The target is a DUF892 family protein from Chloroflexota. Its site is a mostly helical surface mixing hydrophobic, polar and charged side chains, and the binder is a nanobody.

Target sequence: MTHENSVALLTQFVKAHLERLVLLREFRKTVDDPYFKSALSFTIEDTQEAIARASSRLRQLGEIATSKISDETSEKLLRQGSTRRTPADKIRFVHKGLVMQMAWYDTYVKALRDDPDTQATLVALAEQARLRLERWENMMDELKVSPDKSV

Starting nanobody: QVQLQESGGGLVQAGSSLRLACAATGSISGIQQVGWYRQAPGKQRGMVAIILQNGATLYADSVKGRFTISRDNAKNTVYLQMNSLKPEDTATYYCHAADFFGFGSDPDDFEYWGQGTQVTVSS

A model of the two together, with the target as the first chain:
Amino acid sequence: MTHENSVALLTQFVKAHLERLVLLREFRKTVDDPYFKSALSFTIEDTQEAIARASSRLRQLGEIATSKISDETSEKLLRQGSTRRTPADKIRFVHKGLVMQMAWYDTYVKALRDDPDTQATLVALAEQARLRLERWENMMDELKVSPDKSV
Amino acid sequence: QVQLQESGGGLVQAGSSLRLACAATGSISGIQQVGWYRQAPGKQRGMVAIILQNGATLYADSVKGRFTISRDNAKNTVYLQMNSLKPEDTATYYCHAADFFGFGSDPDDFEYWGQGTQVTVSS
Repeated sequence: MTHENSVALLTQFVKAHLERLVLLREFRKTVDDPYFKSALSFTIEDTQEAIARASSRLRQLGEIATSKISDETSEKLLRQGSTRRTPADKIRFVHKGLVMQMAWYDTYVKALRDDPDTQATLVALAEQARLRLERWENMMDELKVSPDKSV
Repeated sequence: QVQLQESGGGLVQAGSSLRLACAATGSISGIQQVGWYRQAPGKQRGMVAIILQNGATLYADSVKGRFTISRDNAKNTVYLQMNSLKPEDTATYYCHAADFFGFGSDPDDFEYWGQGTQVTVSS
């Protein structure tokens, strides 16, 4: 029995979220505002939980989830992140990613009808992501940071 | 900035084949995913086929085994080979490129759409 779509989507998910952690951790090191730092800490932990859930399903499908990204990829991501100089720029950058991630779930949950256990995993991850976005937007409101309208 | 242009649509009879191409005017090699969506009149736009940056492919159930997506990074082009076409495949087909997780090659834009190409399959 093959679950090629499930494996492809979960693998993409894990890799993308490991990459997000690189930037979130770097931003956490460099920001002074306690609310922003706390939101970053919570988001890092929440992202780690999402990776663990997706990785667990990959193992159930007989796959080994990556736990690291290369030094090369990390350096590229840190360079991209460094172009976001102000706290507001960093907040908007993360926000764009969280908003676009919701479109990923909307697109692909239905594509997994042939694997209801992976579909259920994606539904749970989508709910977690919706709450993550909501908390980030609440922080933006408190800090008076407007979202990028193109997102 | 990436711009996408579809080609290869047309009017064909059921059982025929068509090959759609999506040419880009900016590099798409770093973009997380590229694919094809379609929209029939009165319907919502739906996913047809997607190719991920790592080469993995995904297909809508209705096209599995009949359609094949591929990319040629040297030509900056993504293709959709459409075999055994059915009247229900009649739609405008759109090329789409996106970084849904936000860390793509253009930090100011997360997705791009082409203008669409018409495929009409007569019974």

All structures and binding effects here are inferred by computation, not observed. Numbering runs sequentially along each chain, without an antibody scheme. Changed residues belong to the binder, and the partners they touch belong to the target. Each trial modifies the incumbent, the best design so far.

## Trial 1

What follows from changing Leu58 to Met, Phe101 to Gln and Phe110 to Ile? In CDR2, Leu58 touches Leu9 and Tyr108. In CDR3, Phe101 lies against Phe13, Ala16 and Trp104, and Phe110 against Lys96 and Met100.

Result: The set is predicted to be severely damaging. No reliable pose emerges, though losing both rings plausibly strips away hydrophobic packing.

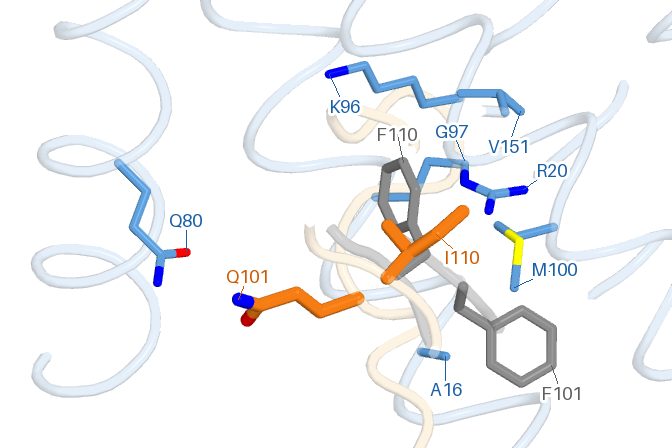
Phe101 to Gln and Phe110 to Ile, overlaid on the earlier pose near target Ala16, Lys96 and Met100, with old side chains gray, new ones orange and target residues blue. Here and below, any dashes link polar atoms that lie close in one sampled model; the text counts only contacts that most of the models share.

## Trial 2

Leu52 in CDR2 touches Gln12, while Phe103 in CDR3 meets Arg20, Leu23, Leu77 and Phe93. How do Leu52 to Tyr and Phe103 to Asp fare?

Result: The variant is far inferior by the score and cannot be placed confidently. A carboxylate among largely hydrophobic neighbours is a likely cost.

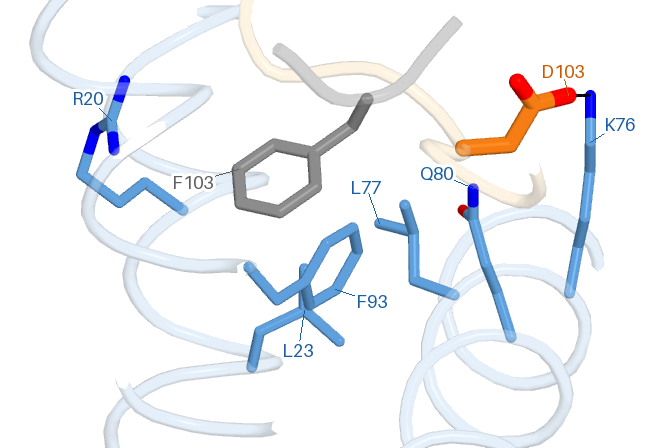
Phe103 to Asp, near target Arg20, Leu23, Leu77 and Phe93.

## Trial 3

What about Phe101 to Arg, Asp108 to Asn and Phe110 to Leu? The rings touch Trp104 and Met100 respectively, and Asp108, also in CDR3, forms a salt bridge with Lys96.

Result: These changes are predicted to be damaging. Arg101 pairs with Glu19 but approaches the like-charged Lys15, while Asn108 and Leu110 make no lasting contact. The new bridge apparently cannot repay the losses.

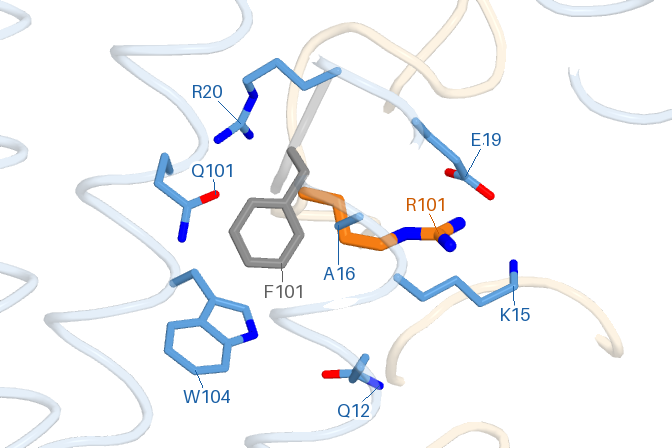
Phe101 to Arg, near target Lys15, Glu19 and Arg20.

## Trial 4

In CDR3, Phe100 rests on Met100, Ala103 and Trp104, and the Gly104 backbone hydrogen-bonds to Gln80. What do Phe100 to Val and Gly104 to Glu do?

Result: By the score the pair is inferior, and its pose is uncertain. Valine may be too short, or the loop may need glycine's flexibility.

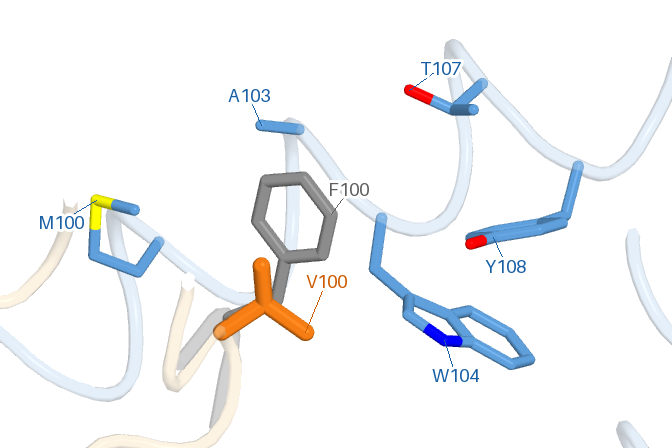
Phe100 to Val, near target Met100, Ala103 and Trp104.

## Trial 5

Leu58 contacts Asn5, Leu9 and Tyr108, while Gly102 in CDR3 grazes Phe93 and Gly97. What happens with Leu58 to Arg and Gly102 to Tyr?

Result: The effect is predicted to be very damaging. Without a dependable pose, buried charge at 58 and crowding at 102 are only possible explanations.

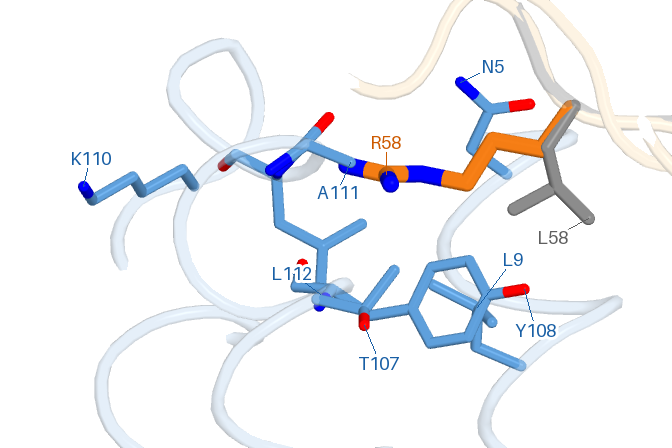
Leu58 to Arg, overlaid on the earlier pose near target Leu9 and Tyr108.

## Trial 6

How do Leu52 to Met and Pro107 to Ile compare with the incumbent? Leu52 touches Gln12, and Pro107 in CDR3 leans on Arg84.

Result: They are predicted to be tolerated, about level with the incumbent, which stays. Met52 adds Leu9, but Ile107 only brushes Gln80, and binder Lys64 loses its bridge to Asp114. Gains and losses may cancel.

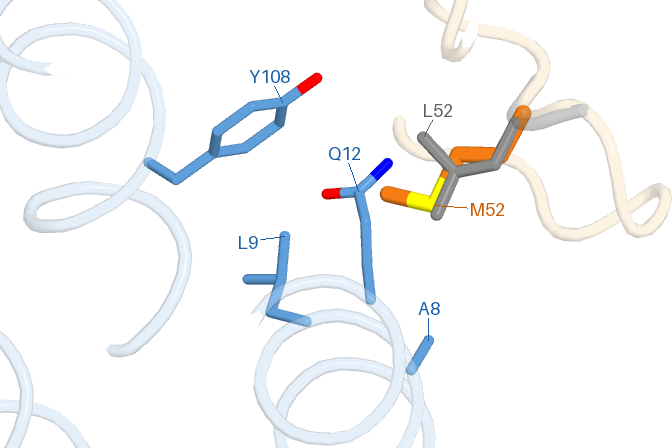
Leu52 to Met, near target Leu9 and Gln12.

## Trial 7

Phe100 and Phe101 both touch Trp104, and Phe103 reaches Leu23 and Leu77. What comes of Phe100 to Met, Phe101 to Leu and Phe103 to Asp?

Result: This design is inferior by the score. The pose shifts: binder Met100 keeps Trp104, Leu101 moves to Glu19, and Asp103 scarcely reaches the target. Aspartate is again a suspect, though not tested alone.

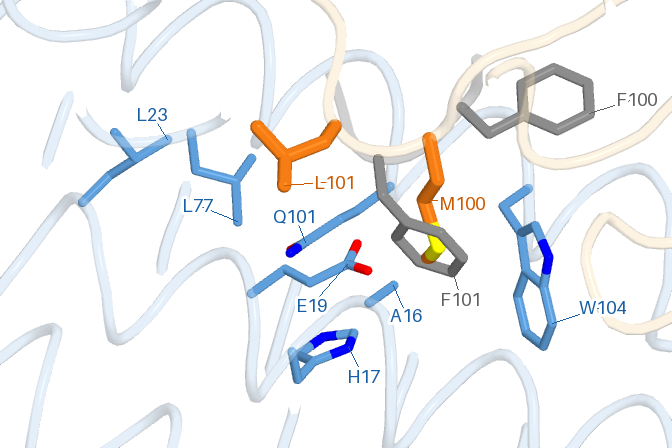
Phe101 to Leu and Phe100 to Met, near target Glu19, Gln101 and Trp104.

## Trial 8

Phe100 and Phe110 share target Met100, and also touch Trp104 and Lys96 respectively. What is the effect of Phe100 to Ile and Phe110 to Asn?

Result: The pair is predicted to be damaging. No trustworthy pose is found, but smaller side chains may leave this hydrophobic stretch poorly covered.

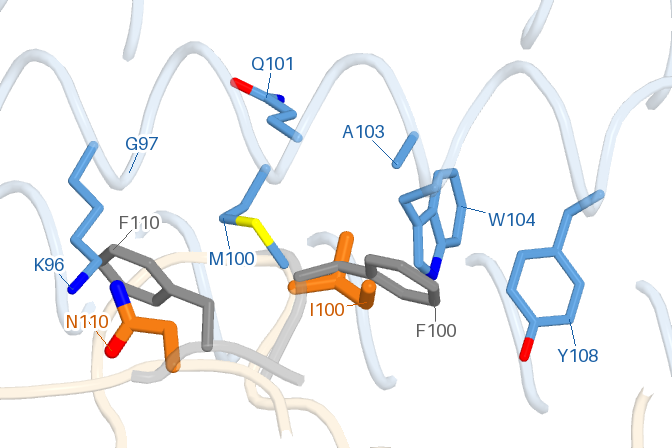
Phe100 to Ile and Phe110 to Asn, near target Lys96, Met100 and Trp104.

## Trial 9

What about Ala56 to Leu, Phe100 to Met and Pro107 to Trp? Ala56 in CDR2 skims Ala8, Phe100 covers Met100, Ala103 and Trp104, and Pro107 meets Arg84.

Result: The score is essentially unchanged, so the set is predicted to be tolerated but is not kept. Leu56 reaches Asn5 and Leu9, while Trp107 finds no steady partner. Methionine preserves Phe100's contacts, suggesting that a ring is optional there.

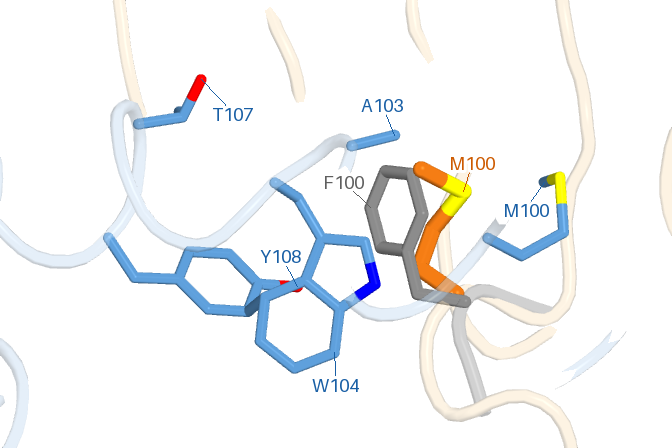
Phe100 to Met, near target Met100, Ala103 and Trp104.

## Trial 10

Phe101 sits among Gln12, Phe13, Ala16, His17, Gln101 and Trp104, and Pro107 touches Arg84. How do Phe101 to Leu and Pro107 to Arg fare?

Result: Superior by the score, this variant becomes the incumbent. Leu101 gives up only Phe13 and His17, Arg107 grazes Lys96, and binder Phe103 gains Val94 and Gly97. Leucine may let the loop settle differently, though the contacts offer no clear explanation.

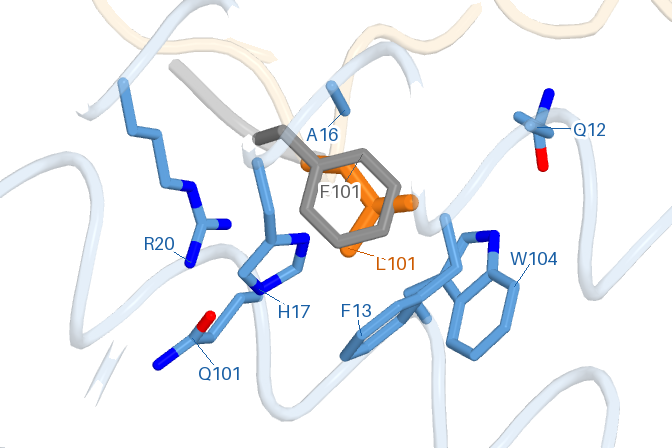
Phe101 to Leu, near target Gln12, Ala16 and Trp104.

## Trial 11

What follows from Phe100 to Ser, Phe103 to Arg and Asp108 to Lys? Phe100 rests on Trp104, Phe103 now meets Arg20, Val94, Gly97 and Leu98, and Asp108 has a backbone hydrogen bond with Lys96.

Result: The combination is predicted to be severely damaging, with no credible pose. It probably sacrifices packing while bringing positive charges toward target Arg20 and Lys96.

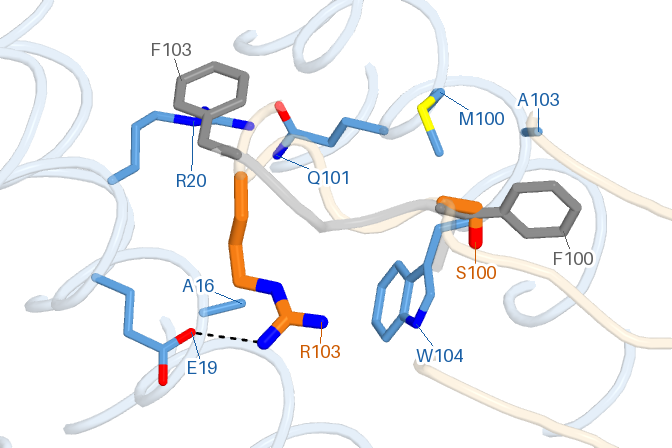
Phe103 to Arg and Phe100 to Ser, near target Arg20, Met100 and Trp104.

## Trial 12

Gln33 in CDR1 hydrogen-bonds to Tyr108, Leu52 now rests on Ala8, and Ala56 skims that same alanine. What do Gln33 to Glu, Leu52 to Phe and Ala56 to Gly do?

Result: Together they are predicted to be advantageous, and all carry forward. Glu33 keeps the Tyr108 bond, Gly56 remains peripheral, and Phe52 spans Ala8, Leu9 and Gln12. Broader coverage of this helix may explain the gain.

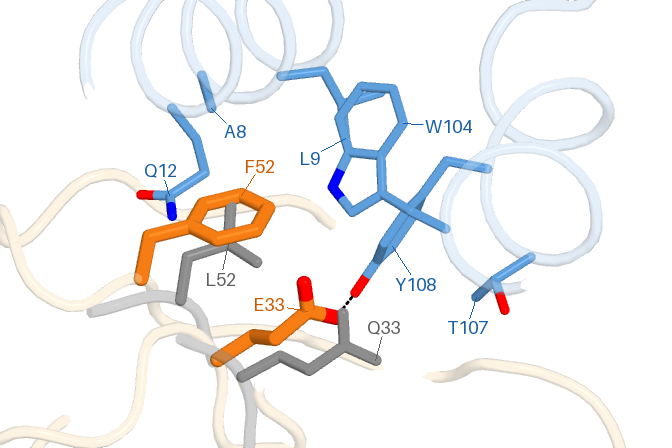
Leu52 to Phe and Gln33 to Glu, near target Ala8, Leu9, Gln12 and Tyr108.

## Trial 13

In CDR2, Gln53 hydrogen-bonds to Lys15, and Thr57 lightly touches Glu4, Asn5 and Ala8. What happens with Gln53 to Asp and Thr57 to Val?

Result: The pair is superior by the score and is kept. Asp53 forms a salt bridge with Lys15 and a hydrogen bond with Gln12. Val57 stays marginal, so the new polar contacts seem the likelier cause.

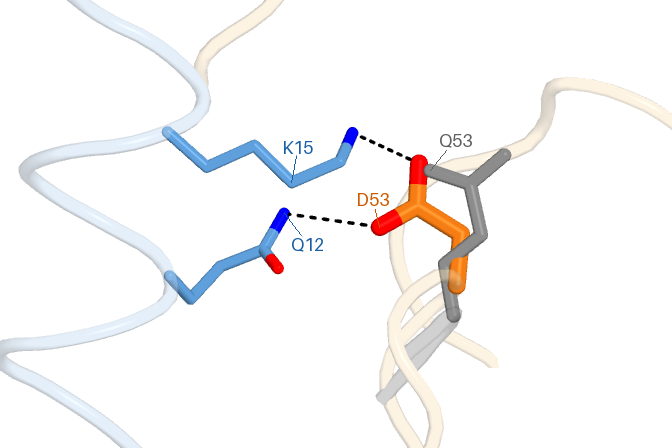
Gln53 to Asp, near target Gln12 and Lys15.

## Trial 14

How do Asn54 to Thr, Ala98 to Leu and Phe103 to Leu fare? Asn54 in CDR2 brushes Thr11, Gln12 and Lys15, Ala98 in CDR3 lacks a steady partner, and Phe103's contacts include Arg20, Leu23 and Val94.

Result: The set is predicted to be advantageous and joins the incumbent. In a shifted pose, Thr54 presses against the residues asparagine brushed, Leu98 reaches Met100, and Leu103 meets Leu23, Leu77, Gln80 and Phe93. Binder Glu33 also gains a hydrogen bond to Trp104, so the benefit may be spread widely.

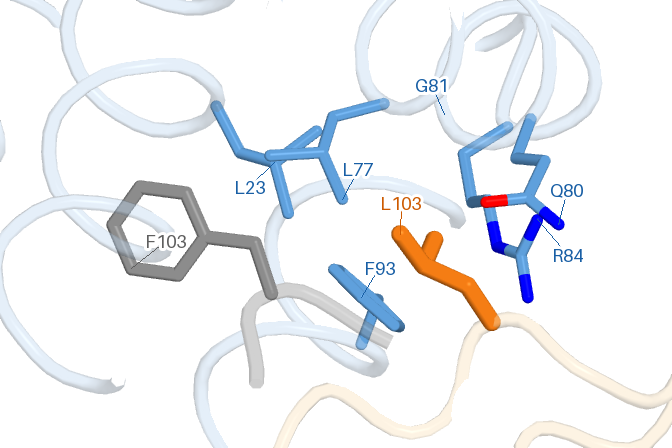
Phe103 to Leu, with the old binder overlaid on the new pose, near target Leu23, Leu77 and Phe93.

## Trial 15

Asp53 bonds with Gln12 and Lys15, and Leu58 touches Asn5, Leu9 and Tyr108. What comes of Asp53 to Gln and Leu58 to Phe?

Result: By the score this variant is superior, and both changes stay. Gln53 trades the Lys15 salt bridge for a hydrogen bond, while Phe58 keeps leucine's partners and adds Ala111 and Leu112. The ring probably fills this hydrophobic patch more fully.

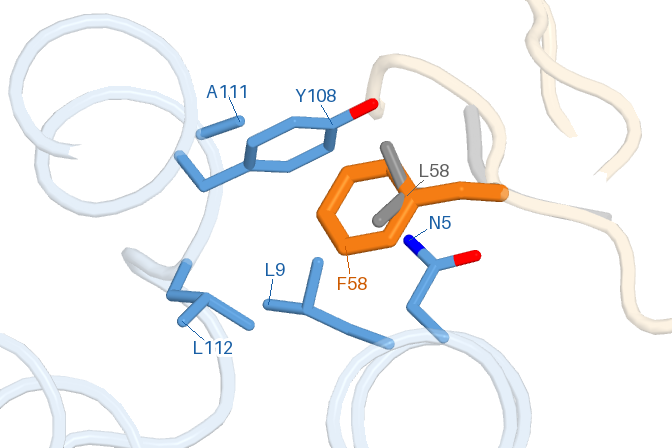
Leu58 to Phe, near target Leu9, Tyr108, Ala111 and Leu112.

## What the predictions favor

The best design comes from trial 15 and is far superior to the start by the score. Its confidently modelled interface comes with new binder residues Glu33, Phe52, Thr54, Gly56, Val57, Phe58, Leu98, Leu101, Leu103 and Arg107.

Final nanobody: QVQLQESGGGLVQAGSSLRLACAATGSISGIQEVGWYRQAPGKQRGMVAIIFQTGGVFYADSVKGRFTISRDNAKNTVYLQMNSLKPEDTATYYCHALDFLGLGSDRDDFEYWGQGTQVTVSS

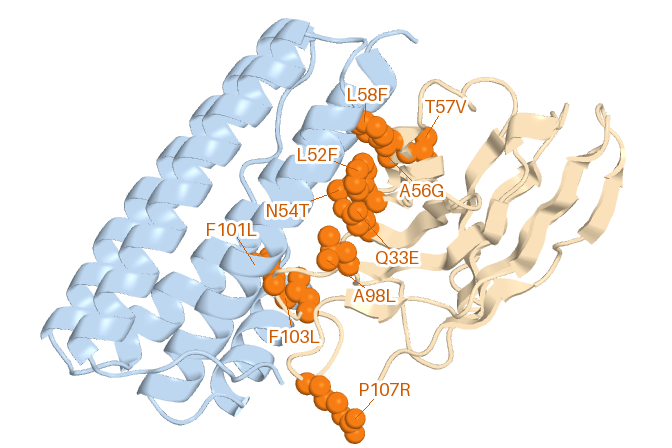
The final complex, with the target pale blue, the binder pale orange and side chains differing from the start as orange spheres.

Because changes always come in groups, individual preferences remain inferences. In CDR2, the predictions favor phenylalanines at 52 and 58 against target Leu9 and Tyr108, with hydrogen-bonding residues at 53 and 54 facing Gln12 and Lys15. Position 33 suits a polar partner for target Trp104 and Tyr108.

In CDR3, they favor hydrophobic side chains at 98, 100, 101, 103 and 110. Leucine serves at 98, 101 and 103, while 100 and 110 retain phenylalanine. Binder Asp108 offers a negative charge to target Lys96 or, in the final pose, Arg84.

The choices to avoid, seen only in inferior designs, include charged or polar residues at 101 and 103, serine or beta-branched residues at 100, smaller replacements for Phe110, arginine at 58, and loss of Asp108 or the glycines at 102 and 104.